The target is a DUF1934 domain-containing protein from a Halanaerobiaceae bacterium.

Target sequence: MKRKIALSIRNEQDFGQDNTDLLEYKTVAFLYKKNEQYYILYPDENYNGARTYIKIQPEEESIIIYRYEPELQQSFRSGRTTTGRLETPYGIFNLEIDTRSLEIDLDKGELVLRYRLYLEGKYICLNYLKISWDIL

Starting nanobody, numbered sequentially: QVQLQESGGGLVQPGGSLRLSCAASGSRVSNYWMGWYRQPPGKQREWVATILPNGIIYYADSVKGRFAISRDNAKNTVYLQMNDLKPEDTAVYYCNAQSLYRSSWGQGTQVTVSS

Predicted starting complex, target first:
Amino acid sequence: MKRKIALSIRNEQDFGQDNTDLLEYKTVAFLYKKNEQYYILYPDENYNGARTYIKIQPEEESIIIYRYEPELQQSFRSGRTTTGRLETPYGIFNLEIDTRSLEIDLDKGELVLRYRLYLEGKYICLNYLKISWDIL
Amino acid sequence: QVQLQESGGGLVQPGGSLRLSCAASGSRVSNYWMGWYRQPPGKQREWVATILPNGIIYYADSVKGRFAISRDNAKNTVYLQMNDLKPEDTAVYYCNAQSLYRSSWGQGTQVTVSS
């Protein structure tokens, strides 16, 4: 079943030493349920409207966020470090994602993630990511 | 939201040098993959150089050895030193602040290399 939603994304990034950044936007998106999994498809307003999906696997406590172009693949698994990838003009970079906490509340329409991000083995930042939506 | 302002463009003879500046506000340049792109007349925008938060630098093959990207965190500014300029370097040069989750562009500065 396809549903139109109002999607809100807020990511607070902490680079350490009082160096922080806030990424925040709202967009219209679509929510699907397929094979006991949930998908949110949306344009990433912070990346020139790039086509993006969020795959939610509640039983596995797992989320995947995938942007098609430029390619960004991020996997999140509660209490685990996972790998991902980032496409750039100068090559494909490997990500590591240390998911410190992951909360999925499909009834409320909310995902809350706290994770450390590594690029080519080097620590980048701590992310506090909140994704929420309302059925339209 | 990071905002970017380029400056330093102009007209220069072949073999000359220019230094472009990209002043950032609203966030720190050290949080981003700071890059220079250029759009030659009638062509698509192309990547030139990038400096990562950890200081690693990448260059397009066409500019290696002639261009140098650098970053001054105290001034929140990124630079592109362009040496041995050629007519094919003529373009509007754009500063880009990129992370996994955001891509922000300046408005561009014109560089013209002509005899």

Every structure and outcome here is predicted, and none comes from a measurement.

## Mutant 1: CDR1 and CDR3

Does N31Y+Y101F make the nanobody less effective at binding the target?

Prediction: Yes, far less effective. The binder's Y101, in CDR3, hydrogen-bonds to target Q74 and Y115. Phenylalanine lacks the hydroxyl and keeps only the contact with target L23. In CDR1, Y31 trades a hydrogen bond to target N19 for one to the backbone of F15. Either replacement could be responsible.

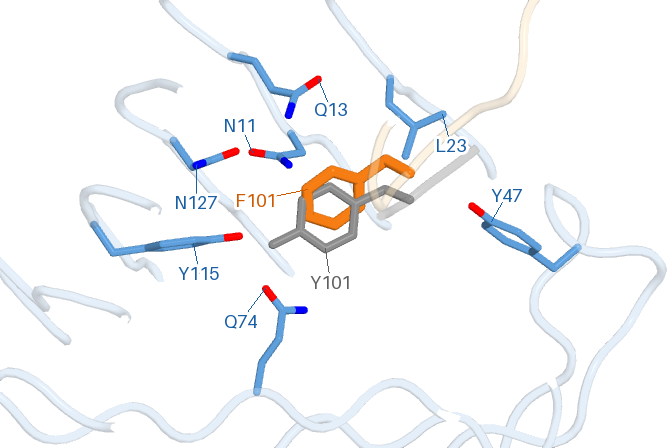
Y101F, with the old side chain gray, the new one orange, and target residues including L23, Q74 and Y115 blue. Only one of the repeated predictions is pictured each time, with dashes for its possible hydrogen bonds; a bond that most other predictions lack is treated as absent in the text.

## Mutant 2: Aspartate and glycine

Would N31D+Y101G give a stronger or weaker binder?

Prediction: Much weaker. Glycine strips away the side chain that reaches target Q74 and Y115, while aspartate adds negative charge to a loop facing target D21. Both could hurt, but the complex cannot be modelled reliably enough to tell.

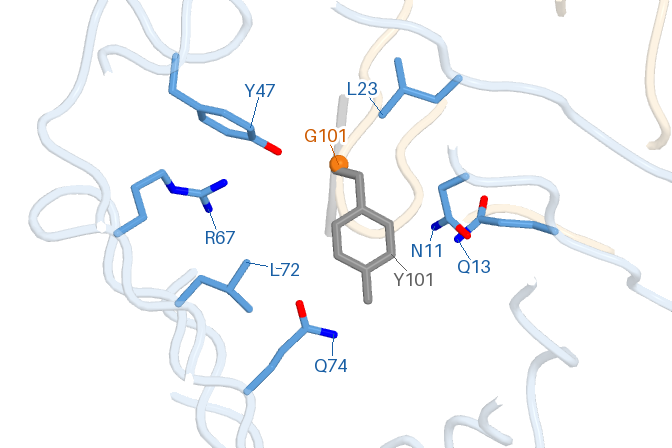
Y101G, shown with target L23, L72 and Q74.

## Mutant 3: Two tyrosines

Y58L+Y101N: keep or toss, binding-wise?

Prediction: Toss; binding worsens. In CDR2, Y58 rests against target Y90 and F93, whereas leucine only grazes F93. The binder's N101 still meets target L23 but seems too short to bond with Q74 and Y115.

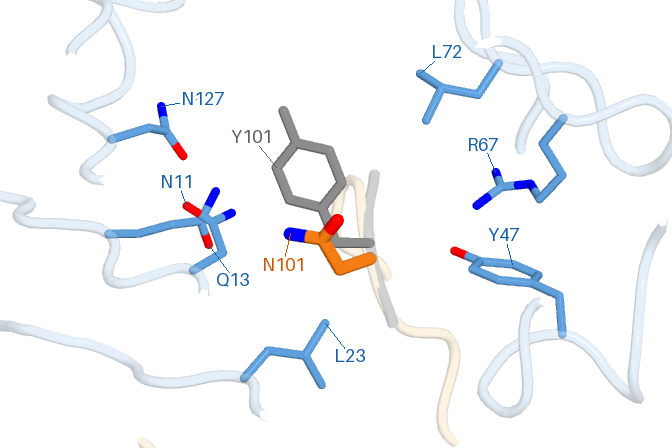
Y101N beside target N11, L23 and L72.

## Mutant 4: Polar residues in CDR1

Does S27D+N31S make binding less effective?

Prediction: Yes, less effective. The binder's S27 hydrogen-bonds to target D21, and aspartate turns that pairing into a probably repulsive meeting of negative charges. The smaller S31 only brushes target F15 and N19. The nanobody also shifts, and its Y32 loses a bond to target D21.

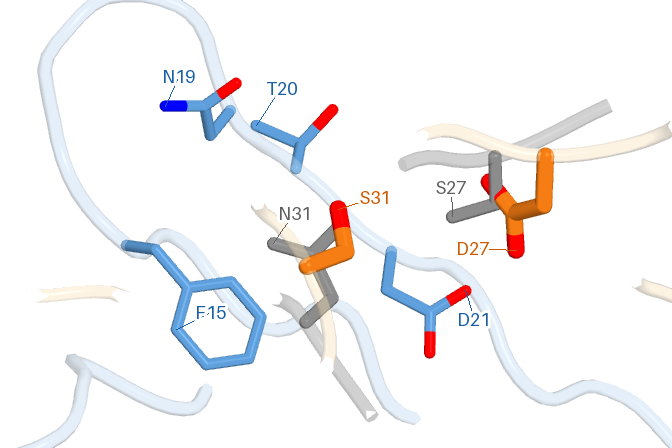
S27D and N31S facing target F15, N19, T20 and D21.

## Mutant 5: Positions 32 and 103

With Y32F+S103N, is the binder stronger or weaker?

Prediction: Neither; it is comparable to before. F32 gives up tyrosine's hydrogen bond to target D21, suggesting that this bond is dispensable. In CDR3, N103 preserves serine's backbone bond to target N46 and its contact with Y47. The starting nanobody remains the best design so far.

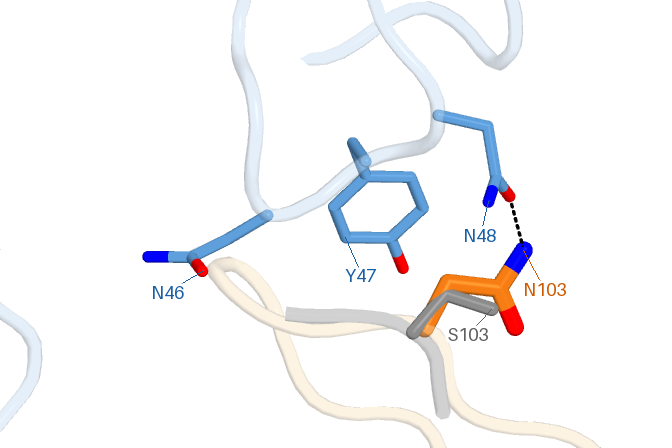
S103N alongside target N46, Y47 and N48.

## Mutant 6: Positions 101 and 103

Y101R+S103N: keep or toss?

Prediction: Keep; binding improves. R101 retains the hydrogen bonds to target Q74 and Y115, adds one to N11, and bonds to N46 through its own backbone. Arginine's reach and multiple hydrogen-bond donors plausibly suit this polar patch. The binder's N103 stays against target Y47 but loses its backbone bond to N46.

Mutant 5 hints that S103N matters less, although Y101R is never tested alone. Both carry forward in the best design so far.

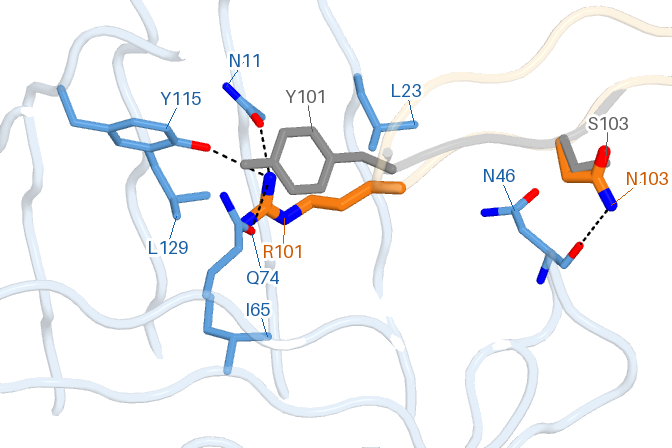
Y101R and S103N with target N11, N46, Q74 and Y115.

## Mutant 7: Proline in CDR1

Does S30P+N31S leave the binder less effective?

Prediction: Yes, by a wide margin. The local contacts explain little: P30, like serine, hardly meets target N19, and S31 keeps both the F15 contact and the N19 hydrogen bond. Proline may constrain the loop, and elsewhere the binder's L52 and L100 lose contact with target F93 and L95, respectively.

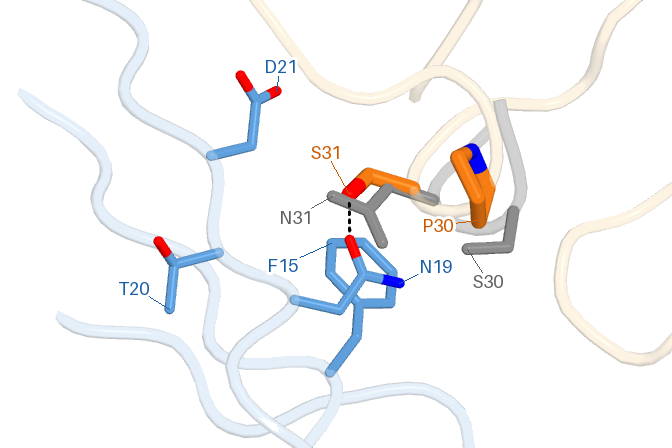
S30P and N31S near target F15, N19 and D21.

## Mutant 8: Branched side chains in CDR3

Would you call the L100I+R101L binder stronger or weaker?

Prediction: Weaker. Isoleucine branches closer to the backbone than leucine, and it keeps target L72 and L117 while losing Q74, L86 and L95. The nonpolar L101 cannot reproduce arginine's bonds to target N11, Q74 and Y115. Both shape and hydrogen bonding probably suffer.

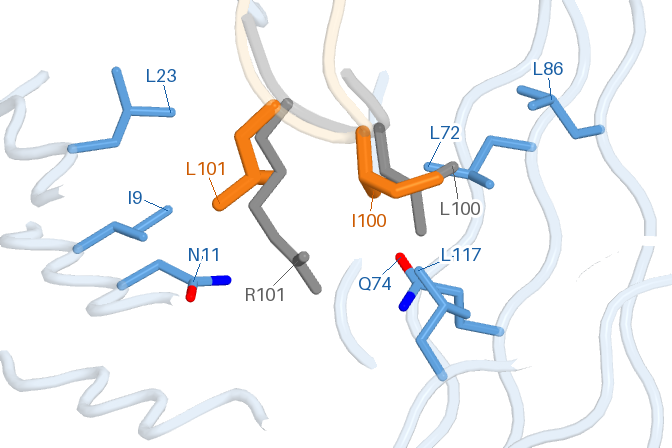
L100I and R101L among target N11, L72, Q74, L86 and L117.

## Mutant 9: Two positive charges

N31K+T50R: keep or toss, as far as binding goes?

Prediction: Toss; binding worsens sharply. No dependable bound arrangement emerges. Beforehand, N31 sits against target F15 and T50, in CDR2, against target Y90, so long, charged side chains may fit poorly beside these rings.

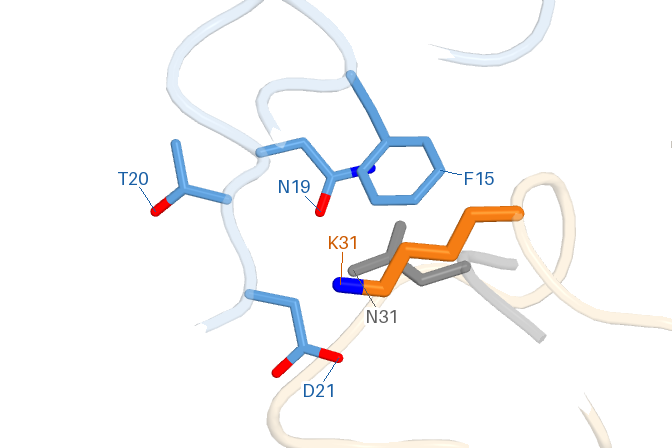
N31K, shown with target F15, N19 and D21.

## Mutant 10: CDR1 and CDR2

Does S27N+Y58F make the binder less effective?

Prediction: Yes, less effective. The replaced residues offer no clear reason. N27 keeps the bond to target D21 and adds one to the T20 backbone, while F58 still meets target Y90 and F93. Losses elsewhere may matter: the binder's L52 leaves target F93, and its L100 leaves target Q74 and L95.

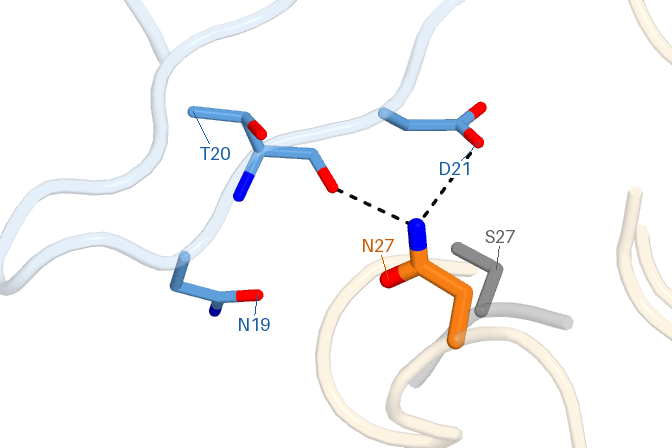
S27N next to target N19, T20 and D21.

## Mutant 11: Positions 28 and 99

Would R28T+S99Q strengthen or weaken binding?

Prediction: Neither; it stays about the same. In CDR1, T28 largely loses arginine's contact with target N19. In CDR3, Q99 keeps its backbone bond to target Y47 and adds a hydrogen bond to Q13. These effects may be small or may cancel, and neither replacement carries forward.

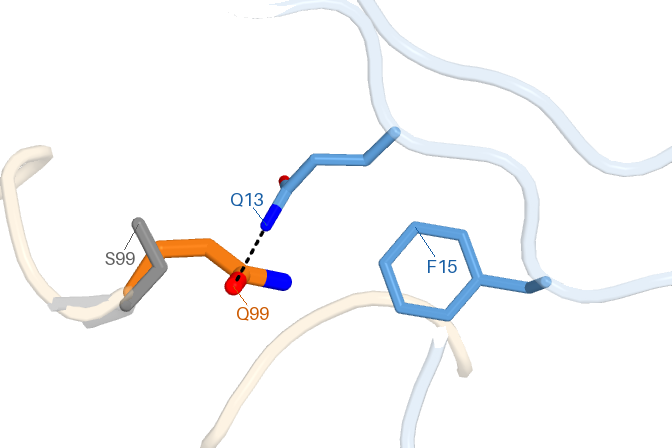
S99Q beside target Q13 and F15.

## Mutant 12: Lysine and arginine

R28K+L100R: keep or toss?

Prediction: Toss; binding is far worse. The nanobody's placement becomes uncertain, so its new contacts are unknown. R28K preserves charge, whereas L100R introduces one where leucine nestles among target L72, L86, L95 and L117. Burying a charge there is the likelier problem.

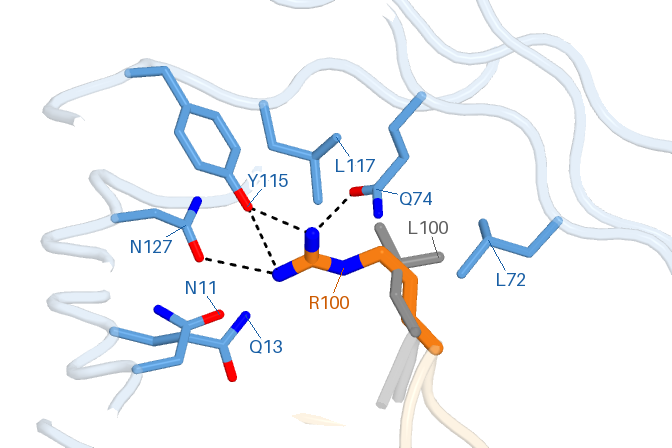
L100R, shown with target L72, Q74, Y115 and L117.

## Mutant 13: Leucine and phenylalanine

Is the binder less effective with R28L+Y58F?

Prediction: Yes, less effective. L28 still lies against target N19, and F58 against target Y90 and F93, so the contacts leave this unexplained. Y58F also appears in mutant 10, which suggests, without isolating it, that the tyrosine hydroxyl is useful.

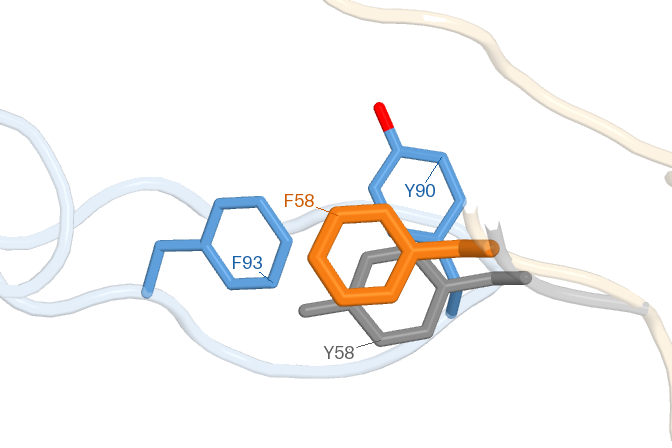
Y58F against target Y90 and F93.

## Mutant 14: Shifting the charge

Does N54D+R102S yield a stronger or weaker binder?

Prediction: Stronger. In CDR2, N54 scarcely reaches target K122, but the negatively charged D54 forms a salt bridge with it. In CDR3, S102 keeps contact with target L23 while giving up arginine's salt bridge to D21 and bonds to L22 and Y47. The binder's N31 now bonds to target D21, perhaps compensating. Both replacements join the best design so far.

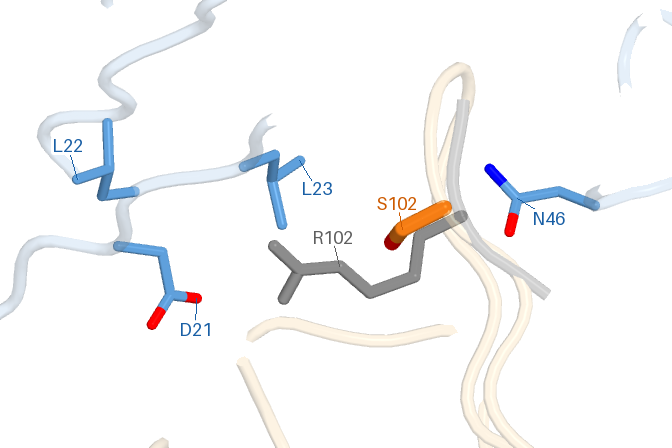
R102S with target D21, L22, L23 and N46.

## Mutant 15: Positions 56 and 99

I56Y+S99T: keep or toss, binding-wise?

Prediction: Either; binding is essentially unaffected. In CDR2, I56 only skims target K122, and tyrosine finds no lasting partner. T99 improves on serine's faint contacts, meeting target L23 and making a backbone bond to Y47, but the binder's N31 loses its bond to target D21. Neither replacement is retained.

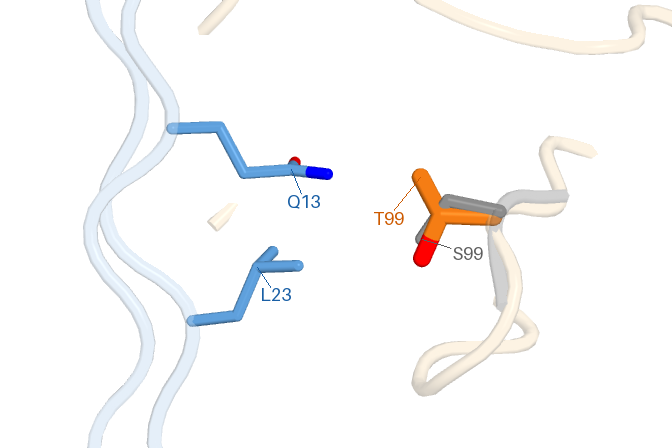
S99T near target Q13 and L23.

## Mutant 16: Histidine and glutamate

Does P53H+Q98E make the binder less effective?

Prediction: No, more effective. In CDR2, P53 has no consistent partner, while the larger histidine reaches target I124. In CDR3, E98 keeps glutamine's hydrogen bond to target Y47 and also settles against that residue. Either added contact could help, and both replacements enter the best design so far.

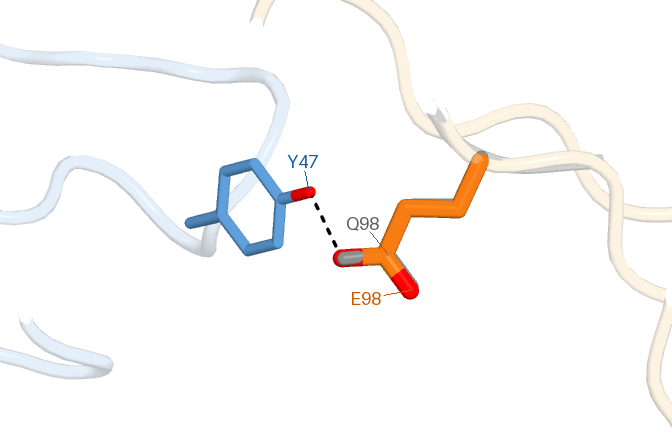
Q98E beside target Y47.

## Mutant 17: Two aromatic rings

Would N31W+T50Y make a stronger or weaker binder?

Prediction: Much weaker. W31 spreads across target F15, N19, T20 and D21 but loses asparagine's hydrogen bonds. Y50 touches target Y90, as threonine already does. The extra bulk may also disturb CDR3, where L100 loses target Q74 and R101 loses its bond to target N11.

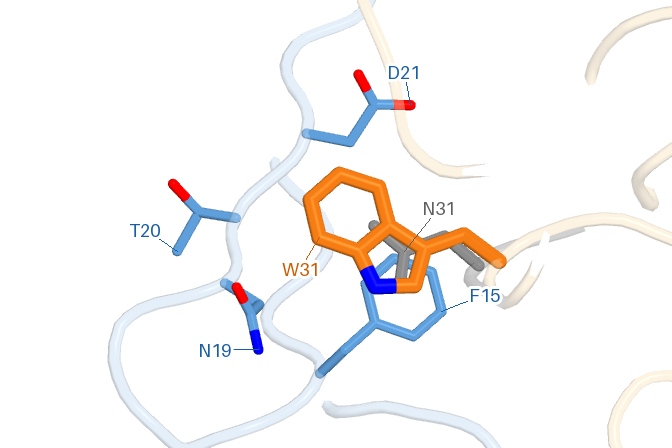
N31W facing target F15, N19, T20 and D21.

## What this target wants

The best design overall is mutant 16, carrying P53H+N54D+Q98E+Y101R+R102S+S103N. It is predicted to bind far better than the starting nanobody, and its interface is modelled with confidence.

Final sequence: QVQLQESGGGLVQPGGSLRLSCAASGSRVSNYWMGWYRQPPGKQREWVATILHDGIIYYADSVKGRFAISRDNAKNTVYLQMNDLKPEDTAVYYCNAESLRSNSWGQGTQVTVSS

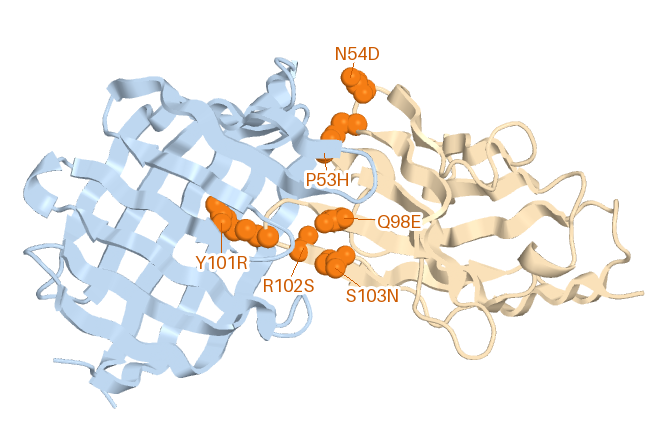
The final complex, with the target pale blue, the binder pale orange and side chains that differ from the start as orange spheres.

In CDR3, the predictions favor leucine at 100 against target L86, L95 and L117, next to a long hydrogen-bonding side chain at 101 that reaches target Q74 and Y115. Arginine, which also reaches target N11, fares best among those tried. The binder's E98 and N103 both rest against target Y47.

In CDR1, they favor compact, neutral, polar residues: S27 for target D21, and N31 for target F15, N19 and D21. Every mutant replacing N31 fares worse, though always alongside another replacement. Target Y90 and F93 are covered by the framework's W47 and CDR2's T50, L52 and Y58. The binder's H53 and D54 each arrive in a favorable pair, although D54's salt bridge is not among the final modelled contacts.

The predictions argue against negative charge at binder position 27, charge at 100, bulk at 31 or 50, short or nonpolar side chains at 101, and replacing Y58. Because all replacements come in pairs, each of these preferences remains an inference.